Student: The target is a HEAT repeat domain-containing protein from Bacteroidota.

Target sequence: MAQKEIKKDVSFERLNKFLRQNKKIDWQTINLVDKKVNDTLNWKGVEDSQEDVLKKVKGYQRMVRVLGEDNPKIIKALLKKNIHSAIQIAAMTQKHFINECSKIFKNDDEYIKEVHKKAVAIRSKLLVRYVEHTQNKEPHVQQVKTL

Starting nanobody, numbered sequentially: EVQLVESGGGVVQPGGSLRLSCAASGFTARLNRMYWYRQAAGIERELIASISGRGRANYVDSVKGRFTISRDNSENTMYLQMNSLRAEDTGLYYCAKLSDLALYLGLPPNPEDYVWGQGTLVTVSS

Structure prediction before any mutation:
């Protein structure tokens, strides 16, 4: 317990505050790349760490998109393990991902297996999109900017 | 391999009810937000309801209180219960999901980025 007094993860506390202040937001669909959209969010109390909080919220959003639901308990636990993208999940074997995250998902191993499969599929489709871009050099430059 | 199949459409009188089903295959429905769209003749498809993986529903104003979206994840199926039907509800009803990649990247919604069913026709006529 003494180590909790010495080191405190202020960035997760600031993320939690921001998420509580913005409960009405549909994190799956909001365009966090658009500065005008981001300016409409409630940044009270986290203004001096806005860039860091936004980075974590983008990770939160990616996990909402992988899971198909905004489940704060599961997603915050994944973020605390530094899991915030489909690429990271796909980099693990399915067995490794289950072993790492079984308690987070309440030992629902079939659900975890499906999450891993979806993450692998996302990575595969990203690769295909990149290869198609490099083979089609002209108008796809503008489409690739969204990667 | 990803498929959505709608059923349950038909002809009903104003004030009547119908229950639409959307059977999903080739993906796990509970990992996906699912949508109902409708299309009247000569008009673009319009979103009417959505449901998250854990069952949180959203509706457009014109159907609130009359339509209920639900899901049965054990059957990989989504439903739309339509009550108090009106003539303006007539149209082709589609279930849909956004492709995993388009969703993950946050691309602007585009009909080409959705997986669509074939649609089921609902006709409300006296």
């Amino acid at each position: 317990m003494a180590q909790k007094e010495i080191k405190k993860d202020v960035s997760f506390e600031r993320l939690n505050k921001f998420l509580r202040q913005n409960k009405k937001i549909d994190w799956q669909t909001i365009n966090l790349v658009d500065k005008k959209v981001n300016d409409t969010l409630n940044w009270k109390g986290v203004e001096d760490s806005q860039e860091d909080v936004l980075k974590k919220v983008k990770g939160y959003q990616r996990m909402v998109r992988v899971l198909g639901e905004d489940n704060p308990k599961i997603i915050k636990a994944l973020l605390k393990k530094n899991i915030h993208s489909a690429i990271q999940i796909a980099a693990m074997t399915q067995k490794h991902f289950i072993n790492e995250c079984s308690k987070i998902f309440k030992n629902d191993d079939e659900y975890i297996k499906e999450v891993h499969k979806k993450a692998v599929a996302i990575r595969s489709k990203l690769l295909v999109r990149y290869v198609e871009h490099t083979q089609n050099k002209e108008p796809h430059v503008q489409q690739v900017k969204t990667l | 391999e990803v498929q959505l199949v709608e059923s349950g459409g038909g002809v009903v009188q104003p004030g009547g009810s119908l229950r639409l089903s959307c059977a999903a295959s080739g993906f796990t429905a509970r990992l996906n937000r699912m949508y109902w769209y409708r299309q009247a003749a000569g008009i673009e498809r319009e979103l009417i309801a959505s449901i998250s993986g854990r069952g949180r529903a959203n509706y457009v104003d014109s159907v609130k209180g009359r339509f209920t979206i639900s899901r049965d994840n054990s059957e990989n199926t989504m439903y739309l219960q339509m009550n108090s039907l009106r003539a303006e509800d007539t149209g082709l009803y589609y279930c849909a999901k956004l492709s995993d990649l388009a969703l993950y990247l946050g691309l602007p919604p585009n009909p080409e980025d959705y997986v669509w069913g074939q649609g089921t026709l609902v006709t409300v006529s006296s």

Tutor: All structures and binding changes here are predictions, not measurements.

Student: Binder Asp100 rests against target Lys118, and binder Leu107 grazes target Arg129. Are Asp100 to Phe and Leu107 to Tyr, both in CDR3, worth making?

Tutor: Probably not; predicted binding falls sharply. No reliable complex emerges, so contacts cannot show which mutation is responsible.

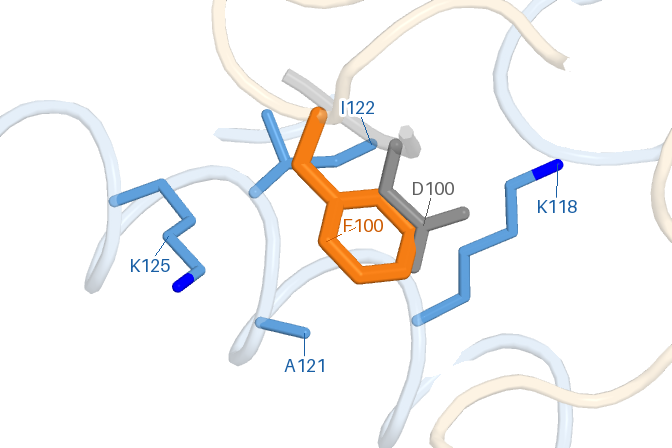
Asp100 to Phe, with the old side chain gray, the new one orange, and target Lys118, Ala121, Ile122 and Lys125 blue. Throughout, dashed lines are the polar contacts of just the one model drawn; the text counts only contacts that most of the models share.

Student: Does binding rise after Leu103 to Pro? This CDR3 leucine touches target Gln28 and Arg65, and its backbone hydrogen-bonds to the latter.

Tutor: No, it is predicted to fall. The binder shifts, setting proline against target Gln61, Arg62 and Arg65. The backbone bond disappears, perhaps because proline constrains the loop and lacks an amide hydrogen.

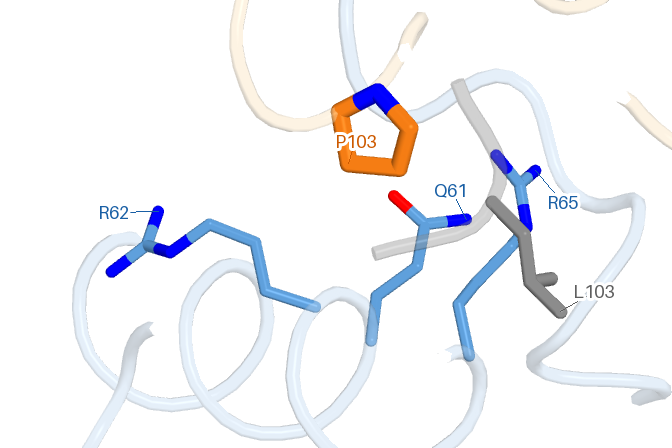
Leu103 to Pro near target Gln61, Arg62 and Arg65, with the old binder overlaid on the new pose.

Student: Is binding better with Leu103 to Ile plus Leu105 to Lys? The first leucine meets target Gln28 and Arg65, the second Leu126 and Arg129.

Tutor: No, it is predicted to be much worse, with no dependable placement. Branching near the backbone or charge beside target Leu126 could disrupt packing.

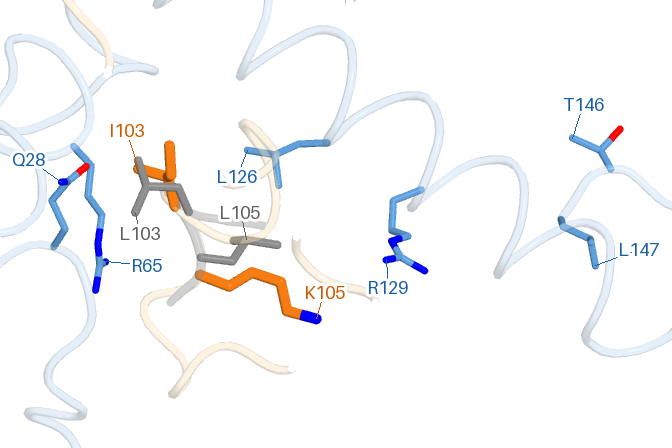
Leu103 to Ile and Leu105 to Lys near target Gln28, Arg65, Leu126 and Arg129.

Student: In CDR1, Leu31 nestles among target Leu67, Tyr111, Glu114, Val115 and Lys118. How well does the nanobody bind after Leu31 to Gln?

Tutor: Less well, by prediction. Glutamine retains a backbone hydrogen bond to target Lys118 but packs against only Tyr111 and Glu114. A polar amide probably suits this partly greasy pocket poorly.

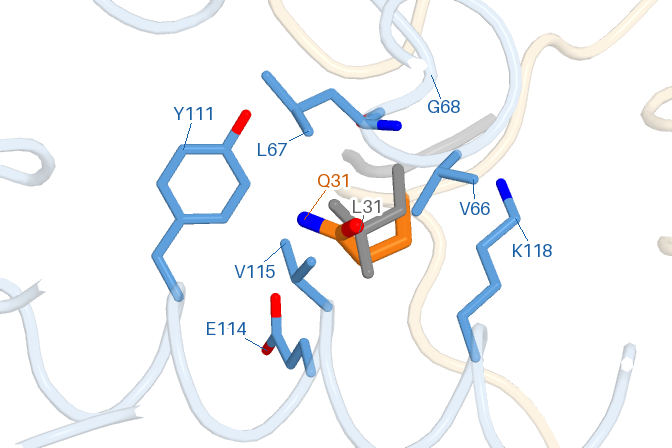
Leu31 to Gln among target Leu67, Tyr111, Glu114, Val115 and Lys118.

Student: Take Leu31 to Ile in that pocket, with Leu103 to Tyr beside target Gln28 and Arg65. Does the binder become less sticky?

Tutor: Yes, far less in the prediction, and its placement is uncertain. Both residues remain largely hydrophobic, suggesting that shape matters at one or both sites.

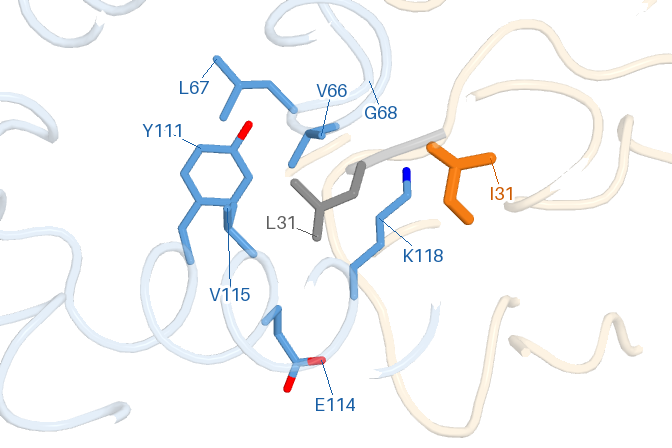
Leu31 to Ile among target Leu67, Tyr111, Val115 and Lys118.

Student: Binder Arg30 salt-bridges target Asp108 and touches Tyr111, while binder Asp100 meets target Lys118. Would skipping Arg30 to Trp with Asp100 to Glu mean missing a better binder?

Tutor: No, computed binding declines steeply, leaving no trustworthy complex. Tryptophan cannot form that salt bridge, though the longer acid may also contribute.

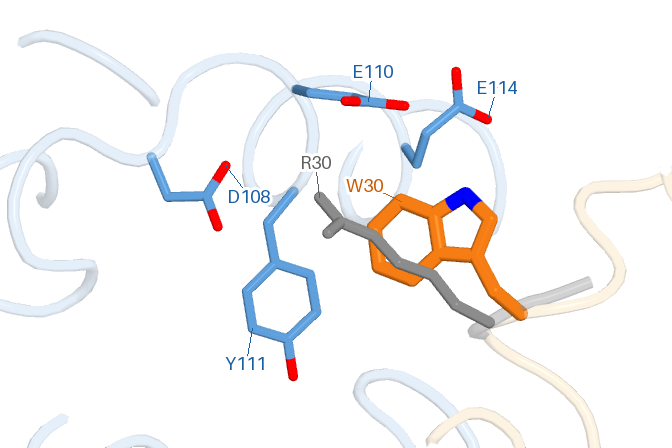
Arg30 to Trp near target Asp108, Glu110, Tyr111 and Glu114.

Student: Asp113 in CDR3 has no lasting target contact. Is Asp113 to Asn worthwhile?

Tutor: Probably, yes. A gain is predicted, and this becomes the parent sequence. Asparagine makes no steady contact either, but binder Arg33 switches from target Asp26 to Glu69, while binder Ser52 and Arg54 engage target Asp70. Removing the charge presumably acts indirectly.

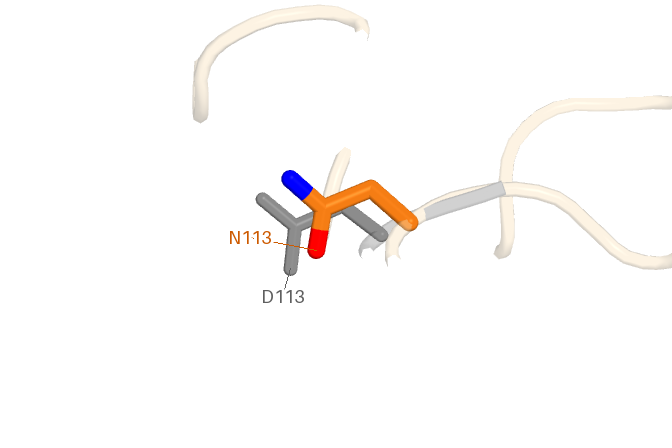
Asp113 to Asn, with no target residue close enough to draw.

Student: Asn32 in CDR1 only brushes target Lys118. Does binding rise after Asn32 to Ser?

Tutor: No, predicted binding stays flat, so asparagine remains. Serine brushes the same lysine, probably too lightly to matter.

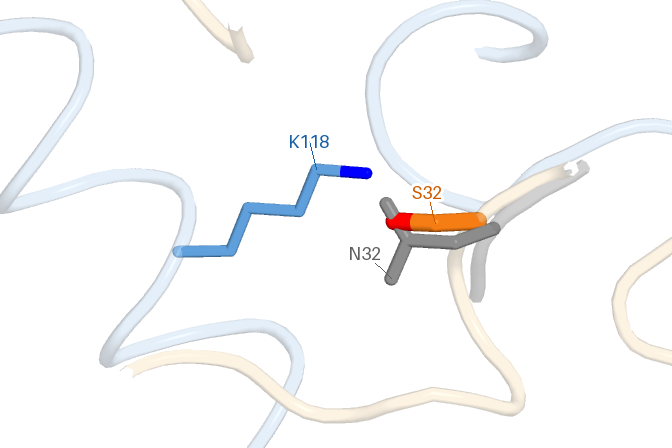
Asn32 to Ser beside target Lys118.

Student: Is binding better with Leu31 to Glu and Leu101 to Trp? The former leucine fills the pocket by target Val115; the latter contacts target Lys125 and Leu126.

Tutor: No, it is modelled as worse. Glutamate bonds to target Tyr111 and Lys118 but leaves Val115, tryptophan keeps only target Lys125, and binder Arg30 loses its contacts. The new polar bonds apparently cannot repay those losses.

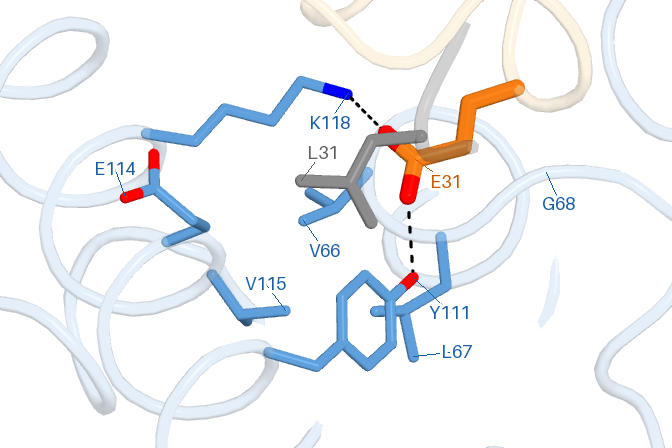
Leu31 to Glu among target Leu67, Gly68, Tyr111 and Lys118.

Student: Arg56 in CDR2 salt-bridges target Glu69 and Asp70, and Gly106 in CDR3 skims target Arg65. How is binding after Arg56 to Ser and Gly106 to Ser?

Tutor: It is expected to be much weaker. The binder shifts, its Ser56 holds nothing steadily, and its Ser106 grazes target Val33, Gln61 and Arg65. Lost charge pairing or reduced loop flexibility could be responsible.

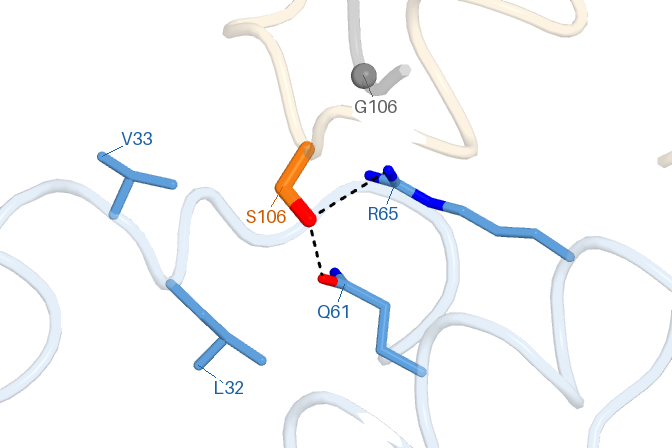
Gly106 to Ser near target Val33, Gln61 and Arg65.

Student: Binder Leu105 lies against target Leu126 and Arg129. Does Leu105 to Phe make it less sticky?

Tutor: Yes, a large loss is predicted. Phenylalanine keeps only target Leu126, and the binder moves, separating its Tyr104 from target Arg62. The ring seems to fit poorly where leucine sat.

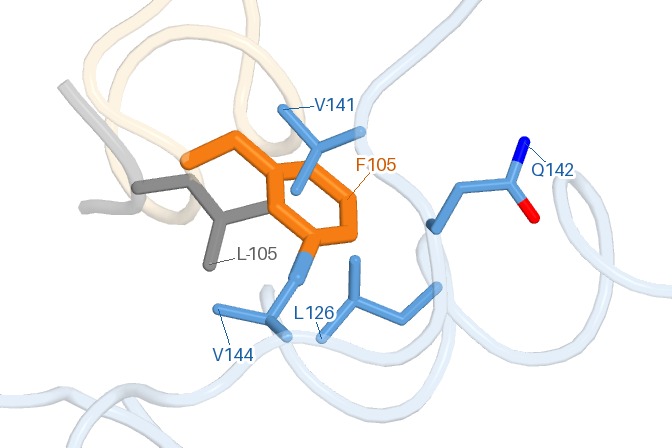
Leu105 to Phe near target Leu126, Val141, Gln142 and Val144, with the old binder overlaid on the new pose.

Student: Ser52 in CDR2 hydrogen-bonds to target Asp70. Would I miss a better binder by dropping Ser52 to Thr?

Tutor: Yes, predicted binding improves, and it joins the parent sequence. Threonine loses that bond and merely grazes target Gly68 and Glu69, while binder Arg33 returns to target Asp26 and Gln28. The added methyl may resettle the loops, but the contacts give no clear explanation.

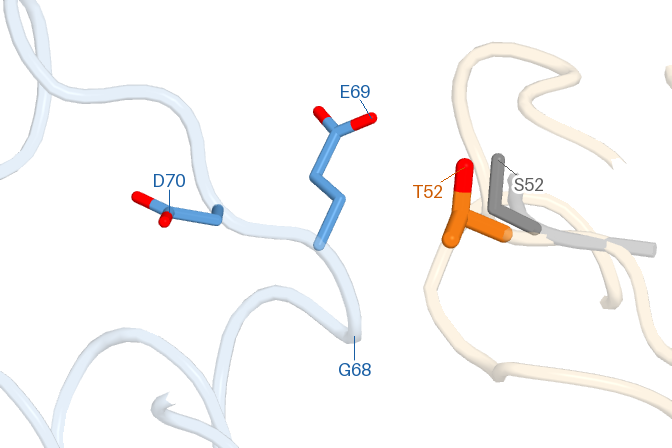
Ser52 to Thr near target Gly68, Glu69 and Asp70.

Student: Thr28 in CDR1 touches and hydrogen-bonds to target Glu114; Ser99 in CDR3 has no stable target partner. Are Thr28 to Tyr and Ser99 to Asp worth making?

Tutor: Probably, yes. Computed binding rises, and both enter the parent sequence. Tyrosine lies against target Tyr111 and Glu114, and aspartate salt-bridges target Lys125. Broader packing and charge pairing could each help; this step cannot separate them.

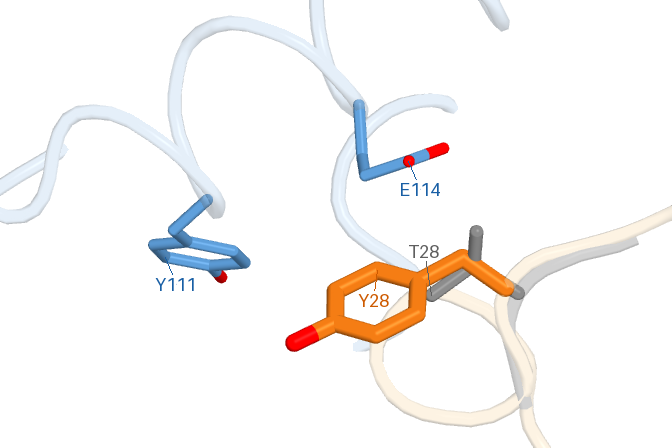
Thr28 to Tyr beside target Tyr111 and Glu114.

Student: Does binding rise with Asp100 to Phe alone, replacing the binder's acid against target Lys118?

Tutor: No, it falls in the prediction, although phenylalanine reaches target Lys118, Ala121 and Lys125. Binder Arg54 also loses bonds to target Glu69 and Asp70. An acid probably suits the nearby lysines better than a ring does.

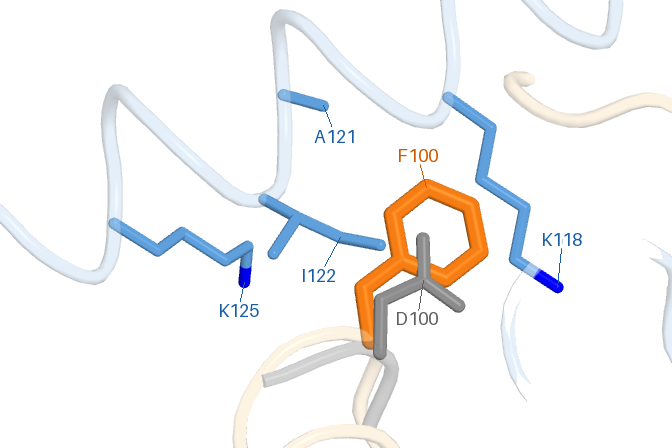
Asp100 to Phe near target Lys118, Ala121, Ile122 and Lys125.

Student: Binder Leu107 hardly reaches target Arg129. Is binding better with Leu107 to Asp?

Tutor: No, it is predicted to be about the same, so leucine stays. Aspartate gains a salt bridge to that arginine, but the cost of shedding water may cancel the benefit.

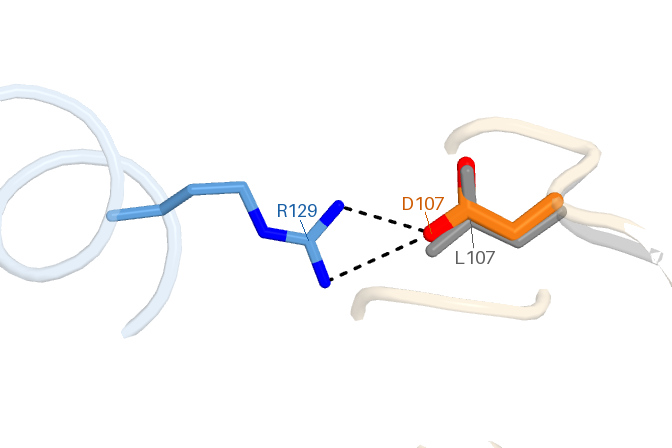
Leu107 to Asp beside target Arg129.

Student: Binder Arg33 salt-bridges target Asp26 and touches Gln28; binder Leu103 meets target Gln28 and Arg65. How does binding fare after Arg33 to His and Leu103 to Thr?

Tutor: It is expected to weaken. Histidine hydrogen-bonds to target Gln28 and Gly68 but gives up the salt bridge, while threonine keeps only target Arg65. Binder Tyr35 also loses its bond to target Gln28. Either shorter side chain might be the cause.

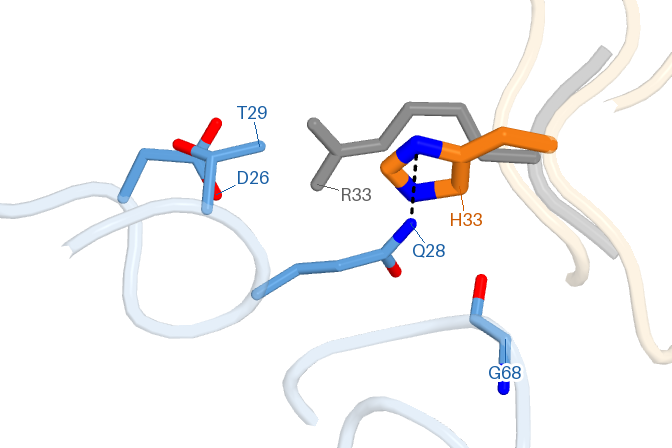
Arg33 to His near target Asp26, Gln28, Thr29 and Gly68.

Student: Gly53 in CDR2 lightly contacts target Gly68 and Glu69. Does Gly53 to His make the binder less sticky?

Tutor: Yes, much less, by prediction. Histidine leans on target Glu69, but hydrogen bonds vanish between binder Leu31 and target Gly68, and between binder Tyr35 and target Gln28. Its bulk may wedge the surfaces apart.

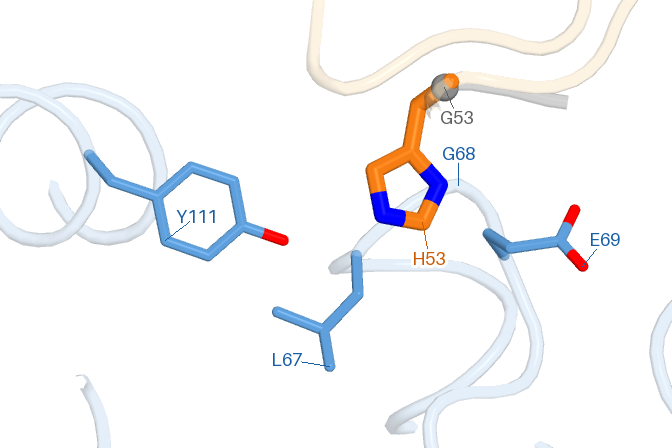
Gly53 to His near target Leu67, Gly68, Glu69 and Tyr111.

Student: Would omitting Gly53 to Leu with Gly106 to Thr mean missing a better binder? The first glycine skims target Gly68 and Glu69, the second Arg65.

Tutor: No, predicted binding drops greatly. Leucine contacts target Gly68, Glu69 and Tyr111, and threonine engages target Asn31 and Arg65, but binder Leu31 loses target Leu67 and Gly68. Crowding at binder position 53 again seems plausible, though threonine may contribute.

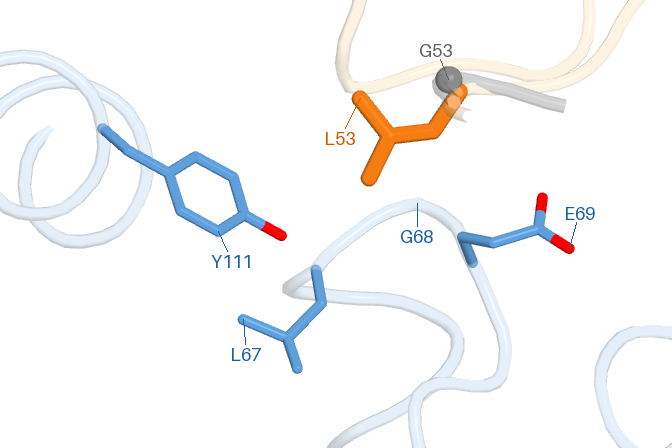
Gly53 to Leu near target Leu67, Gly68, Glu69 and Tyr111.

Student: Which design comes out best?

Tutor: The one carrying Thr28 to Tyr, Ser52 to Thr, Ser99 to Asp and Asp113 to Asn. It is predicted to bind far better than the start, with a confidently modelled interface.

Its sequence: EVQLVESGGGVVQPGGSLRLSCAASGFYARLNRMYWYRQAAGIERELIASITGRGRANYVDSVKGRFTISRDNSENTMYLQMNSLRAEDTGLYYCAKLDDLALYLGLPPNPENYVWGQGTLVTVSS

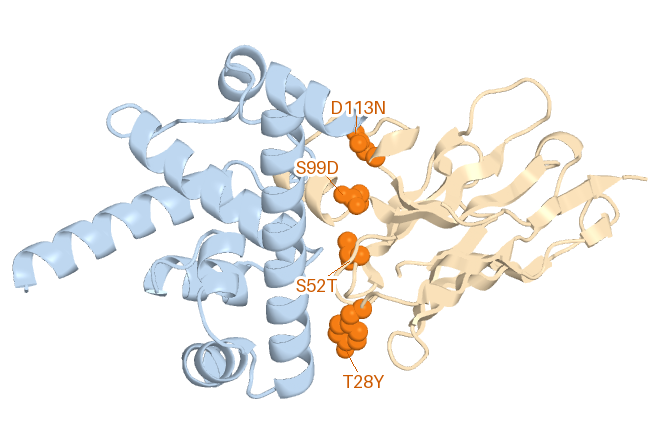
The final complex, with the target pale blue, the binder pale orange and side chains differing from the start as orange spheres.

Student: What does this target want from a binder?

Tutor: The predictions favor leucines at binder positions 31, 101, 103 and 105. Leu31 fills the pocket around target Leu67 and Val115, while the others cover target Arg65, Leu126 and Arg129. Binder Tyr104, never varied, sits among target Arg62, Val66, Ala86 and Ile122.

Around that core, they favor complementary charges: binder Arg30, Arg33 and Arg54 facing target Asp108, Asp26 and Glu69, and binder Asp99 and Asp100 by target Lys125 and Lys118. Binder Tyr28 adds aromatic packing, though its benefit is seen only together with Asp99, and Thr52 and Asn113 appear to help indirectly.

They argue against bulk at binder position 53, polar residues at 31, proline at 103 and phenylalanine at 100 or 105. Binder Gly106 is safest kept, although it is never changed alone. Above all, they discourage adding contacts at the expense of the existing fit.